# Changing a minibinder against a bacterial Sel1 repeat protein

A protein surface that mixes oily and charged side chains poses a double problem. Nonpolar groups gain from being covered, whereas charged and polar groups pay for losing water unless a partner replaces it. The site on this bacterial Sel1 repeat family protein is such a mixture, with leucines, alanines and aromatic rings lying among arginines and lysines.

Target sequence: MKTDSMRRLQRDAELGDAVAQFNLGIVYGNRSGEIGYDVEDRRTDAIRWLLRSANQGLPRAQTRLAEIYVDGPGASKDAVKAAAWFLLAAAGEAGARGQTARSGYKRAAAHLTATQIAQAHRRASRWKPKIEEAEKTRAEAPELATVSP

Starting binder, 89 residues: MESELDKLEEALFEFKENPTEETKSAALEALEAFLEYLDEFGEDDDEEIDEDILEALRALVGEDSEEYKRLTRIQKIRRIAREAAEDDQ

This is the structural model for those sequences.
């Protein structure tokens, strides 16, 4: 099923490359039409990879993850997560992408209570980057028990 | 009953005014205490850190440190959220 380029993308993402993780999350988010692989599976797989990339501090991943949370079937709790990720993305990037993240924050926050807005601020303020170190030998990373999430 | 931010700002000011090993050590302790407070409770104060205090922090830990990056990120977050609330009026 997977091409050589897809195998390389997955390997780079598993090794901790934040851009590869972002790209893989986009690929999973765009999968459709497979029997037994519905919208919920697609969303779950996308979030898994985007979360790793966002936690490494990649603003594009933070924005995309926030968009999934704000547009998804989640309750106000997902909107709090979305607001926090939009704040982090906006703080980490200027220009058009920074403005996109700011606009996303406004959208996520539009119907939050003051308590929920404070929760989003606390979530963003407590966040610390978790930089994944790339391993020098590609062949070993996915099979090691100590690297299993 | 000073806030953890007030304690940090005071220690950073003293370090800036009189940079000794004692004022440096006190500022580093205050910084560690403030970051632990943020980790446990999150931000509960909407006051921006003064630019002079941020400069002292930069001198203390360096602009490439995780501590400096985190505190400047928190300040940007506060500014962005405030501006968003003002625009929604």
């Amino acid at each position: 099923m997977k091409t050589d380029s897809m195998r390389r993308l997955q390997r780079d993402a598993e090794l901790g490359d934040a851009v590869a993780q972002f790209n893989l999350g986009i690929v999973y988010g765009n999968r459709s039409g497979e029997i037994g692989y519905d919208v919920e599976d697609r969303r779950t797989d996308a979030i898994r990879w985007l979360l790793r990339s966002a936690n490494q501090g990649l603003p594009r991943a933070q924005t995309r993850l926030a968009e999934i949370y704000v547009d998804g079937p989640g309750a106000s709790k997902d909107a709090v997560k979305a607001a926090a990720w939009f704040l982090l993305a906006a703080a980490g990037e200027a220009g058009a992408r920074g403005q996109t993240a700011r606009s996303g924050y406004k959208r996520a926050a539009a119907h939050l209570t003051a308590t929920q807005i404070a929760q989003a601020h606390r979530r963003a303020s407590r966040w610390k980057p978790k930089i994944e170190e790339a391993e020098k030998t590609r062949a070993e990373a996915p099979e090691l028990a100590t690297v299993s999430p | 009953m000073e806030s953890e931010l007030d304690k940090l700002e005071e220690a950073l000011f003293e370090f800036k005014e009189n940079p000794t090993e004692e004022t440096k050590s006190a500022a580093l302790e205050a910084l560690e205490a403030f970051l632990e407070y943020l980790d446990e409770f999150g931000e509960d104060d909407d006051e921006e850190i003064d630019e002079d205090i941020l400069e002292a922090l930069r001198a203390l830990v360096g602009e490439d440190s995780e501590e400096y990056k985190r505190l400047t990120r928190i300040q940007k977050i506060r500014r962005i959220a405030r501006e968003a609330a003002e625009d929604d009026q």

All structures and outcomes described here were computed rather than measured, so binding is only predicted.

The starting binder engaged the target mainly through helix 4. Its Ile77 and Ile80 covered a patch formed by the target's Leu87, Ala90, Ala91 and Ala124, while its Arg70 and Arg73 reached the target's stretch from Ser125 to Lys128. Asp39, in binder helix 2, and Asp87, in helix 4, formed salt bridges with the target's Lys128 and Lys106, respectively. Each mutant was built on the best design so far, called the reference, and compared with it.

## E40Y

Predicted affinity was essentially unchanged by E40Y. Glu40, in binder helix 2, only grazed the target's Arg126, and tyrosine did the same. Trading a negative charge for an aromatic ring probably mattered little because neither was really engaged. The starting design remained the reference.

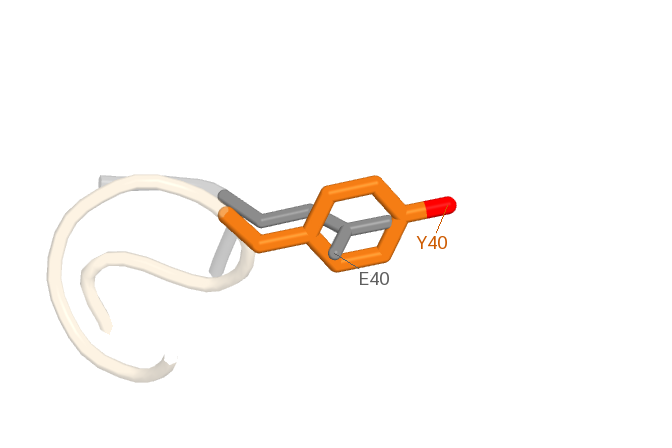
E40Y, with no target residue near enough to draw; in the close-ups, the old side chain is gray, the new one orange and target residues blue. Each close-up shows one of several predicted models, with close polar atoms joined by dashes; the text follows the consensus of the predictions, so the two can differ.

## F41V/E43V

The double mutant F41V/E43V was a better predicted binder. At the end of binder helix 2, Phe41 had brushed the target's Arg122, and Val41 lightly touched Arg122 and Arg126. In the following loop, Glu43 had made only glancing contact with the target, whereas Val43 hydrogen-bonded through its backbone to Ser125. The binder's Arg70 also gained a hydrogen bond to the backbone of the target's Arg126.

A valine side chain cannot form hydrogen bonds, so the benefit may have come from letting the main chain settle against the target. Neither change was tested alone, and both passed into the new reference.

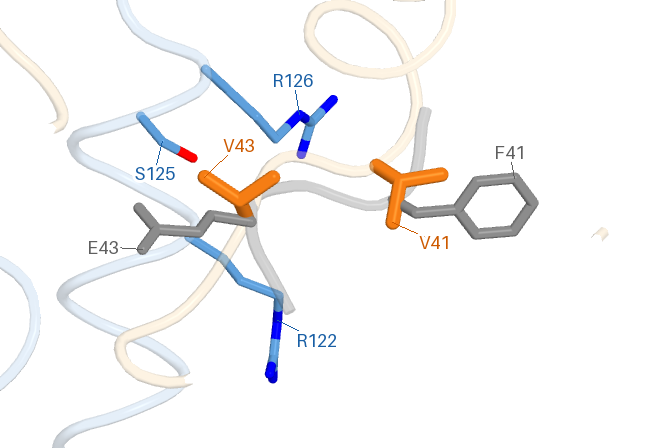
F41V/E43V beside the target's Arg122, Ser125 and Arg126.

## R70Q/I74Q

Predicted affinity decreased with R70Q/I74Q, a pair of changes in binder helix 4. Arg70 had bonded to the backbone of the target's Arg126 and lain against Lys128, despite their like charges. Gln70 kept only a faint contact with Lys128. Gln74 replaced isoleucine's packing against the target's Ser125 with a hydrogen bond to that residue's backbone.

Elsewhere, the binder's Arg73 gained contact with the target's Leu88, but Val43 lost its bond to Ser125. The new contacts apparently did not repay the losses, though the cost could not be assigned to either glutamine.

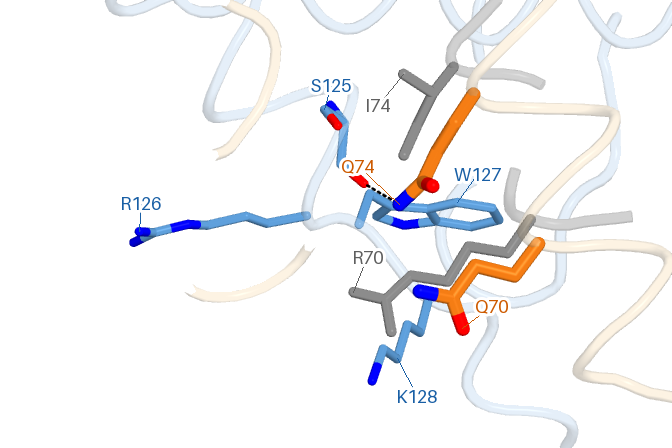
R70Q/I74Q with the target's Ser125, Arg126, Trp127 and Lys128.

## R70E

Reversing the charge with R70E gave a poorer predicted binder. Glu70 turned the like-charge encounter with the target's Lys128 into a salt bridge. However, a carboxylate cannot donate a hydrogen bond as arginine does, and the link to the target's Arg126 backbone disappeared, along with the binder's Val43 bond to Ser125. That hydrogen bonding seems to have been worth more than the charge pair.

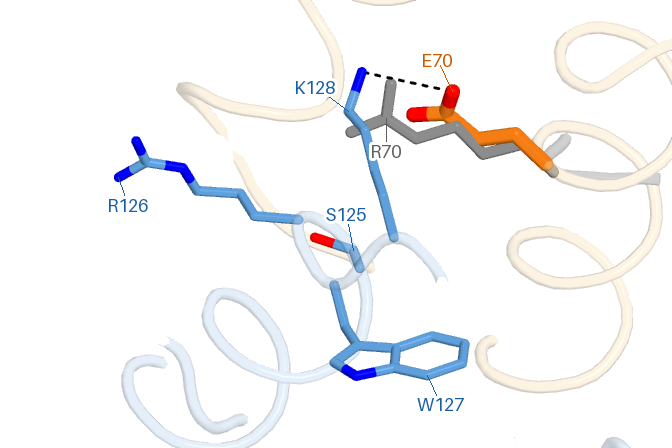
R70E near target residues Ser125 through Lys128.

## R70K

The conservative change R70K was also expected to hurt. Lys70 kept the positive charge but merely skimmed the target's Ser125, without bonding to Arg126. The binder's Val43 again lost its hydrogen bond, while Arg73 gained contact with the target's Leu88. Charge alone therefore seemed insufficient at position 70. Arginine's longer reach and flat guanidinium group, with its several donors, probably suited the target backbone better.

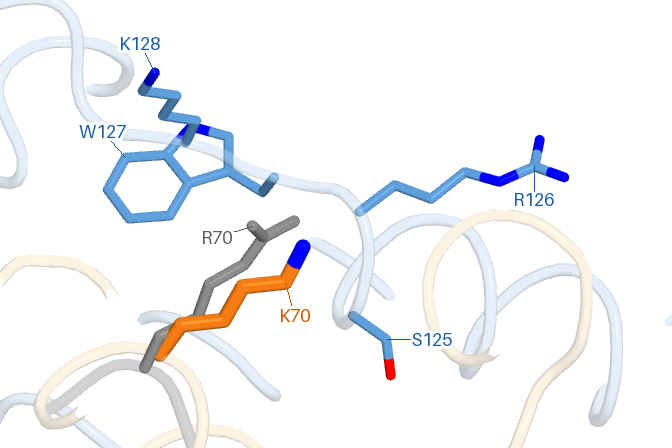
R70K alongside the target's Ser125, Arg126, Trp127 and Lys128.

## R70I

With R70I, predicted affinity decreased sharply. Short, branched and nonpolar, Ile70 hardly reached the target's Lys128 and could offer no hydrogen bond to Arg126. The binder's Val43 lost its bond to Ser125, as it had in every mutant lacking Arg70, suggesting that the arginine also helped hold the binder's loop in place. The reference kept Arg70.

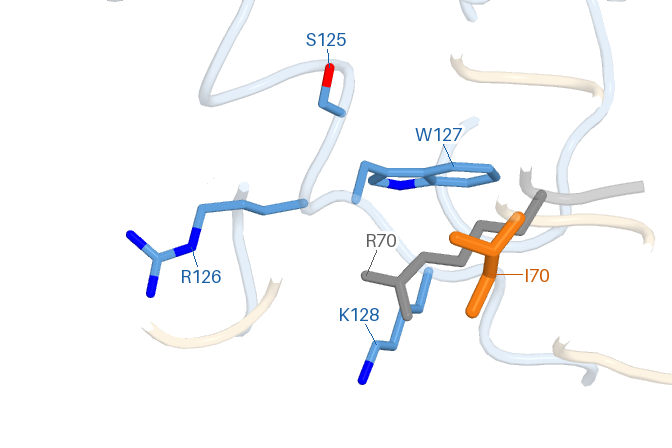
R70I and the target stretch from Ser125 to Lys128.

## I80R

I80R produced a far poorer predicted binder. Ile80, in binder helix 4, had nestled among the target's Leu87, Ala90, Ala91 and Arg102. The arginine mutant could not be placed reliably on the target, so its contacts were unknown. A likely explanation is that a long, charged side chain fitted badly in a largely nonpolar patch bordered by another positive charge.

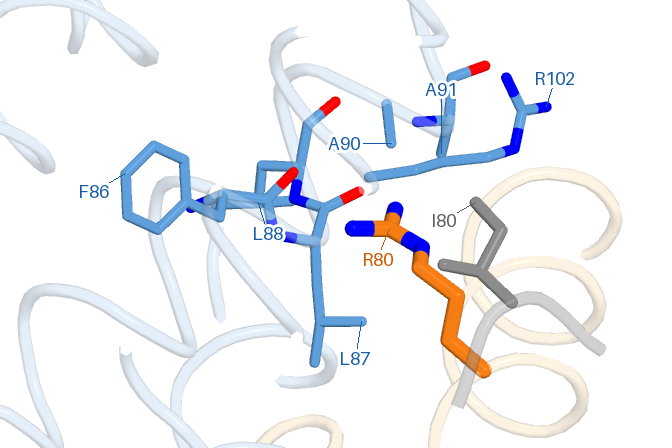
I80R laid onto the earlier design's pose, among the target's Phe86, Leu87, Leu88, Ala90, Ala91 and Arg102.

## D39Y

The change D39Y was expected to hurt binding. Asp39, in binder helix 2, had formed a salt bridge with the target's Lys128 and a hydrogen bond from its own backbone to Arg126. Tyr39 rested against Arg126 instead, and the binder's Val43 and Arg70 lost their hydrogen bonds to the target too. A small acid appeared to suit this basic edge better than a bulky neutral ring.

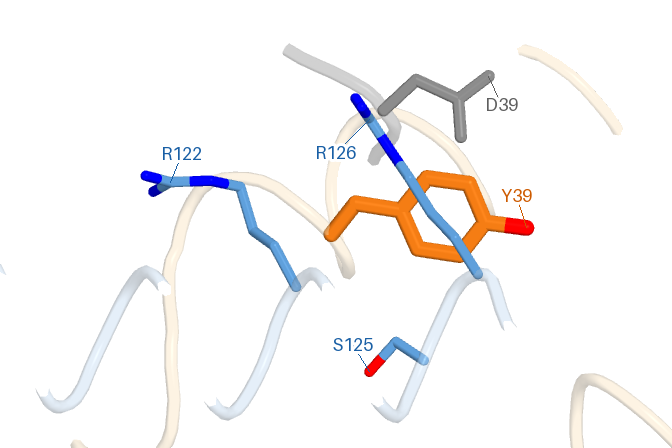
D39Y, with the old binder laid onto the new pose, near the target's Arg122, Ser125 and Arg126.

## A81E

A81E was expected neither to help nor to hurt appreciably. Ala81, in binder helix 4, sat against the target's Tyr105 and His121. Glu81 kept that packing, extended it to Leu87 and hydrogen-bonded to His121, while the binder's Arg73 picked up contact with Leu88. The cost of partly removing a carboxylate from water may have cancelled these gains. Alanine stayed in the reference.

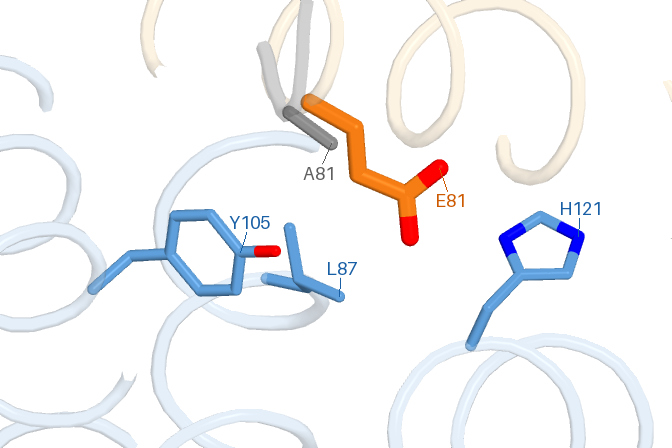
A81E with the target's Leu87, Tyr105 and His121.

## R73G

Predicted affinity decreased greatly with R73G. Arg73, in binder helix 4, had lain along the target's Trp127 and hydrogen-bonded to its backbone. The glycine mutant yielded no trustworthy binding arrangement. Arginine can supply both a nonpolar stem and a polar tip, and removing both plausibly took away an anchor. Glycine may also have loosened the helix.

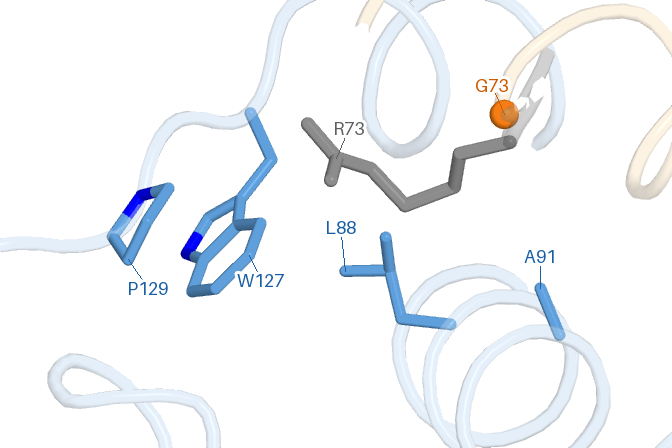
R73G near the target's Leu88, Ala91, Trp127 and Pro129.

## D45E

D45E increased predicted affinity. Asp45, in the binder loop after helix 2, had scarcely reached the target's His121, whereas Glu45 lay against it. Glutamate carries the same charge on a side chain one methylene longer, so added reach was the likely benefit. This mutant became the reference.

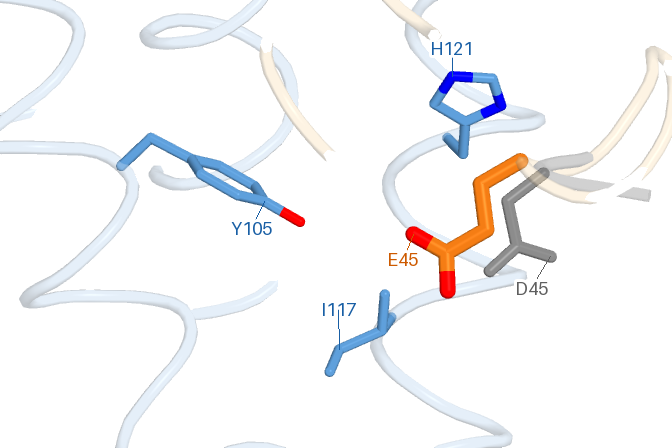
D45E beside the target's Tyr105, Ile117 and His121.

## L38T

L38T was expected to hurt severely. Leucine and threonine at this position in binder helix 2 both made only marginal contact with the target's Ser125 and Arg126, so direct contacts did not explain the result.

The losses lay elsewhere. The binder's Val43 lost a backbone-to-backbone hydrogen bond that the reference made with the target's Arg122, Asp44 left the target's Ala118, and Arg70 no longer bonded to Arg126. Leucine may have supported the binder's own fold in a way that threonine, smaller and less suited to helices, could not.

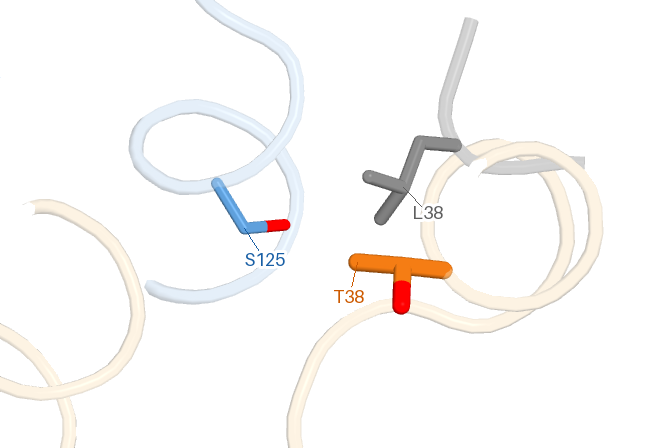
L38T near the target's Ser125.

## A84P

The A84P mutant was a much poorer predicted binder. Ala84, late in binder helix 4, had fitted against the target's Tyr105 and Lys106, but Pro84 held no lasting contact. The binder's loop also suffered, with Val43 losing its bonds to Arg122 and Ser125 and Asp44 parting from Ala118. Proline lacks the amide hydrogen needed within a helix, so it probably distorted helix 4 and shifted the binder.

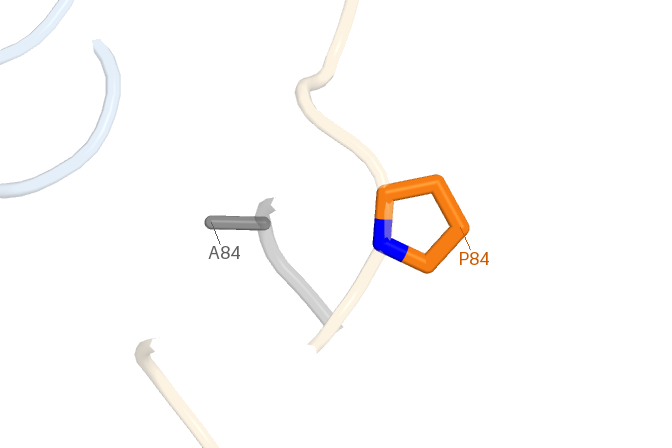
A84P, with the old binder laid onto the new pose and no target residue close enough to draw.

## D39H/E66F

A large decrease in predicted affinity followed D39H/E66F. Like tyrosine before it, His39 leaned against the target's Arg126 and gave up the salt bridge to Lys128. In binder helix 4, Glu66 had brushed the target's Pro129, while Phe66 found no consistent partner. The binder's Val43 and Asp44 lost the same contacts as in A84P. The result was consistent with a preference for an acid at position 39, although Phe66 may have contributed.

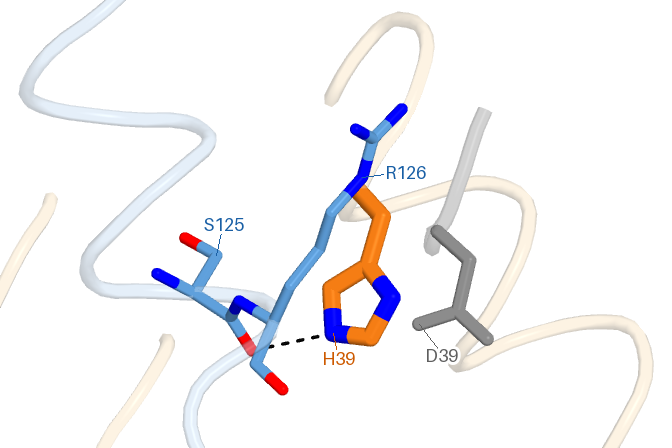
The D39H change, with the old binder laid onto the new pose, beside the target's Ser125 and Arg126.

## R78G

R78G was expected to help. Position 78, in binder helix 4, was only in slight contact with the target's His121, whether it held arginine or glycine. Its neighbour Ile77, however, gained packing against the target's Ser125. Removing a large side chain may have let the helix sit closer, or eased repulsion from this basic surface, though neither explanation was established. The change entered the reference.

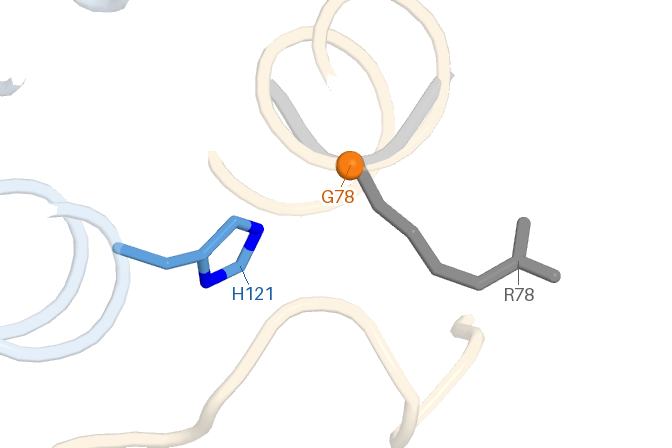
R78G next to the target's His121.

## R73E/K76F

R73E/K76F made for a far poorer predicted binder. In helix 4 of the reference, Arg73 contacted the target's Leu88 and Trp127 and bonded to the Trp127 backbone, while Lys76 rested on Ala91. No dependable model of the mutant complex emerged. Glutamate could not have donated arginine's hydrogen bond, which fitted the R73G result, but phenylalanine's separate effect was unknown. Neither change was kept.

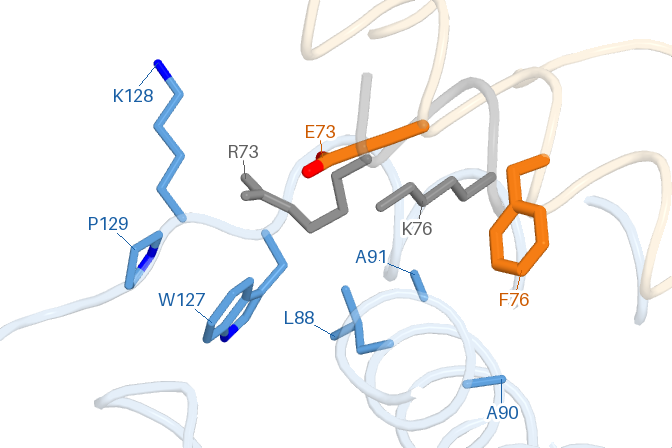
R73E/K76F among the target's Leu88, Ala90, Ala91, Trp127, Lys128 and Pro129.

## The resulting design

The best design carried F41V/E43V/D45E/R78G. It was a far better predicted binder than the start, and its interface was modelled with confidence.

Final sequence: MESELDKLEEALFEFKENPTEETKSAALEALEAFLEYLDEVGVDEDEEIDEDILEALRALVGEDSEEYKRLTRIQKIGRIAREAAEDDQ

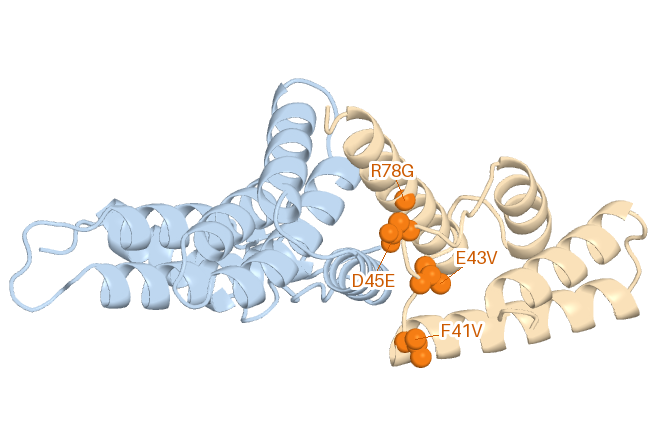
The final complex, with the target pale blue, the binder pale orange and the changed side chains as orange spheres.

## What this target wants from a binder

The predictions favored a continuous helix 4 with nonpolar side chains over the target's Leu87 patch. Binder Ile80 appeared especially important, with Ile77 alongside it and Ala81 and Ala84 against the target's Tyr105. They also favored arginine at binder positions 70 and 73, donating hydrogen bonds to the backbone of the target's Arg126 and Trp127.

Around this core, acids met the target's basic residues. Asp39 paired with Lys128, Asp44 with Arg122, Glu83 with Arg102 and Asp87 with Lys106, although only the first was tested by a change. The favored binder also had Val41 and Val43 offering their backbones to the target, Glu45 reaching His121, and glycine at position 78.

The changes to avoid, according to the predictions, were arginine at position 80, proline at 84, a ring in place of Asp39, threonine in place of Leu38, and the loss of Arg70 or Arg73. Added contacts, even a salt bridge, did not by themselves raise predicted affinity, and the mutants that lost the loop's backbone hydrogen bonds were consistently poorer predicted binders.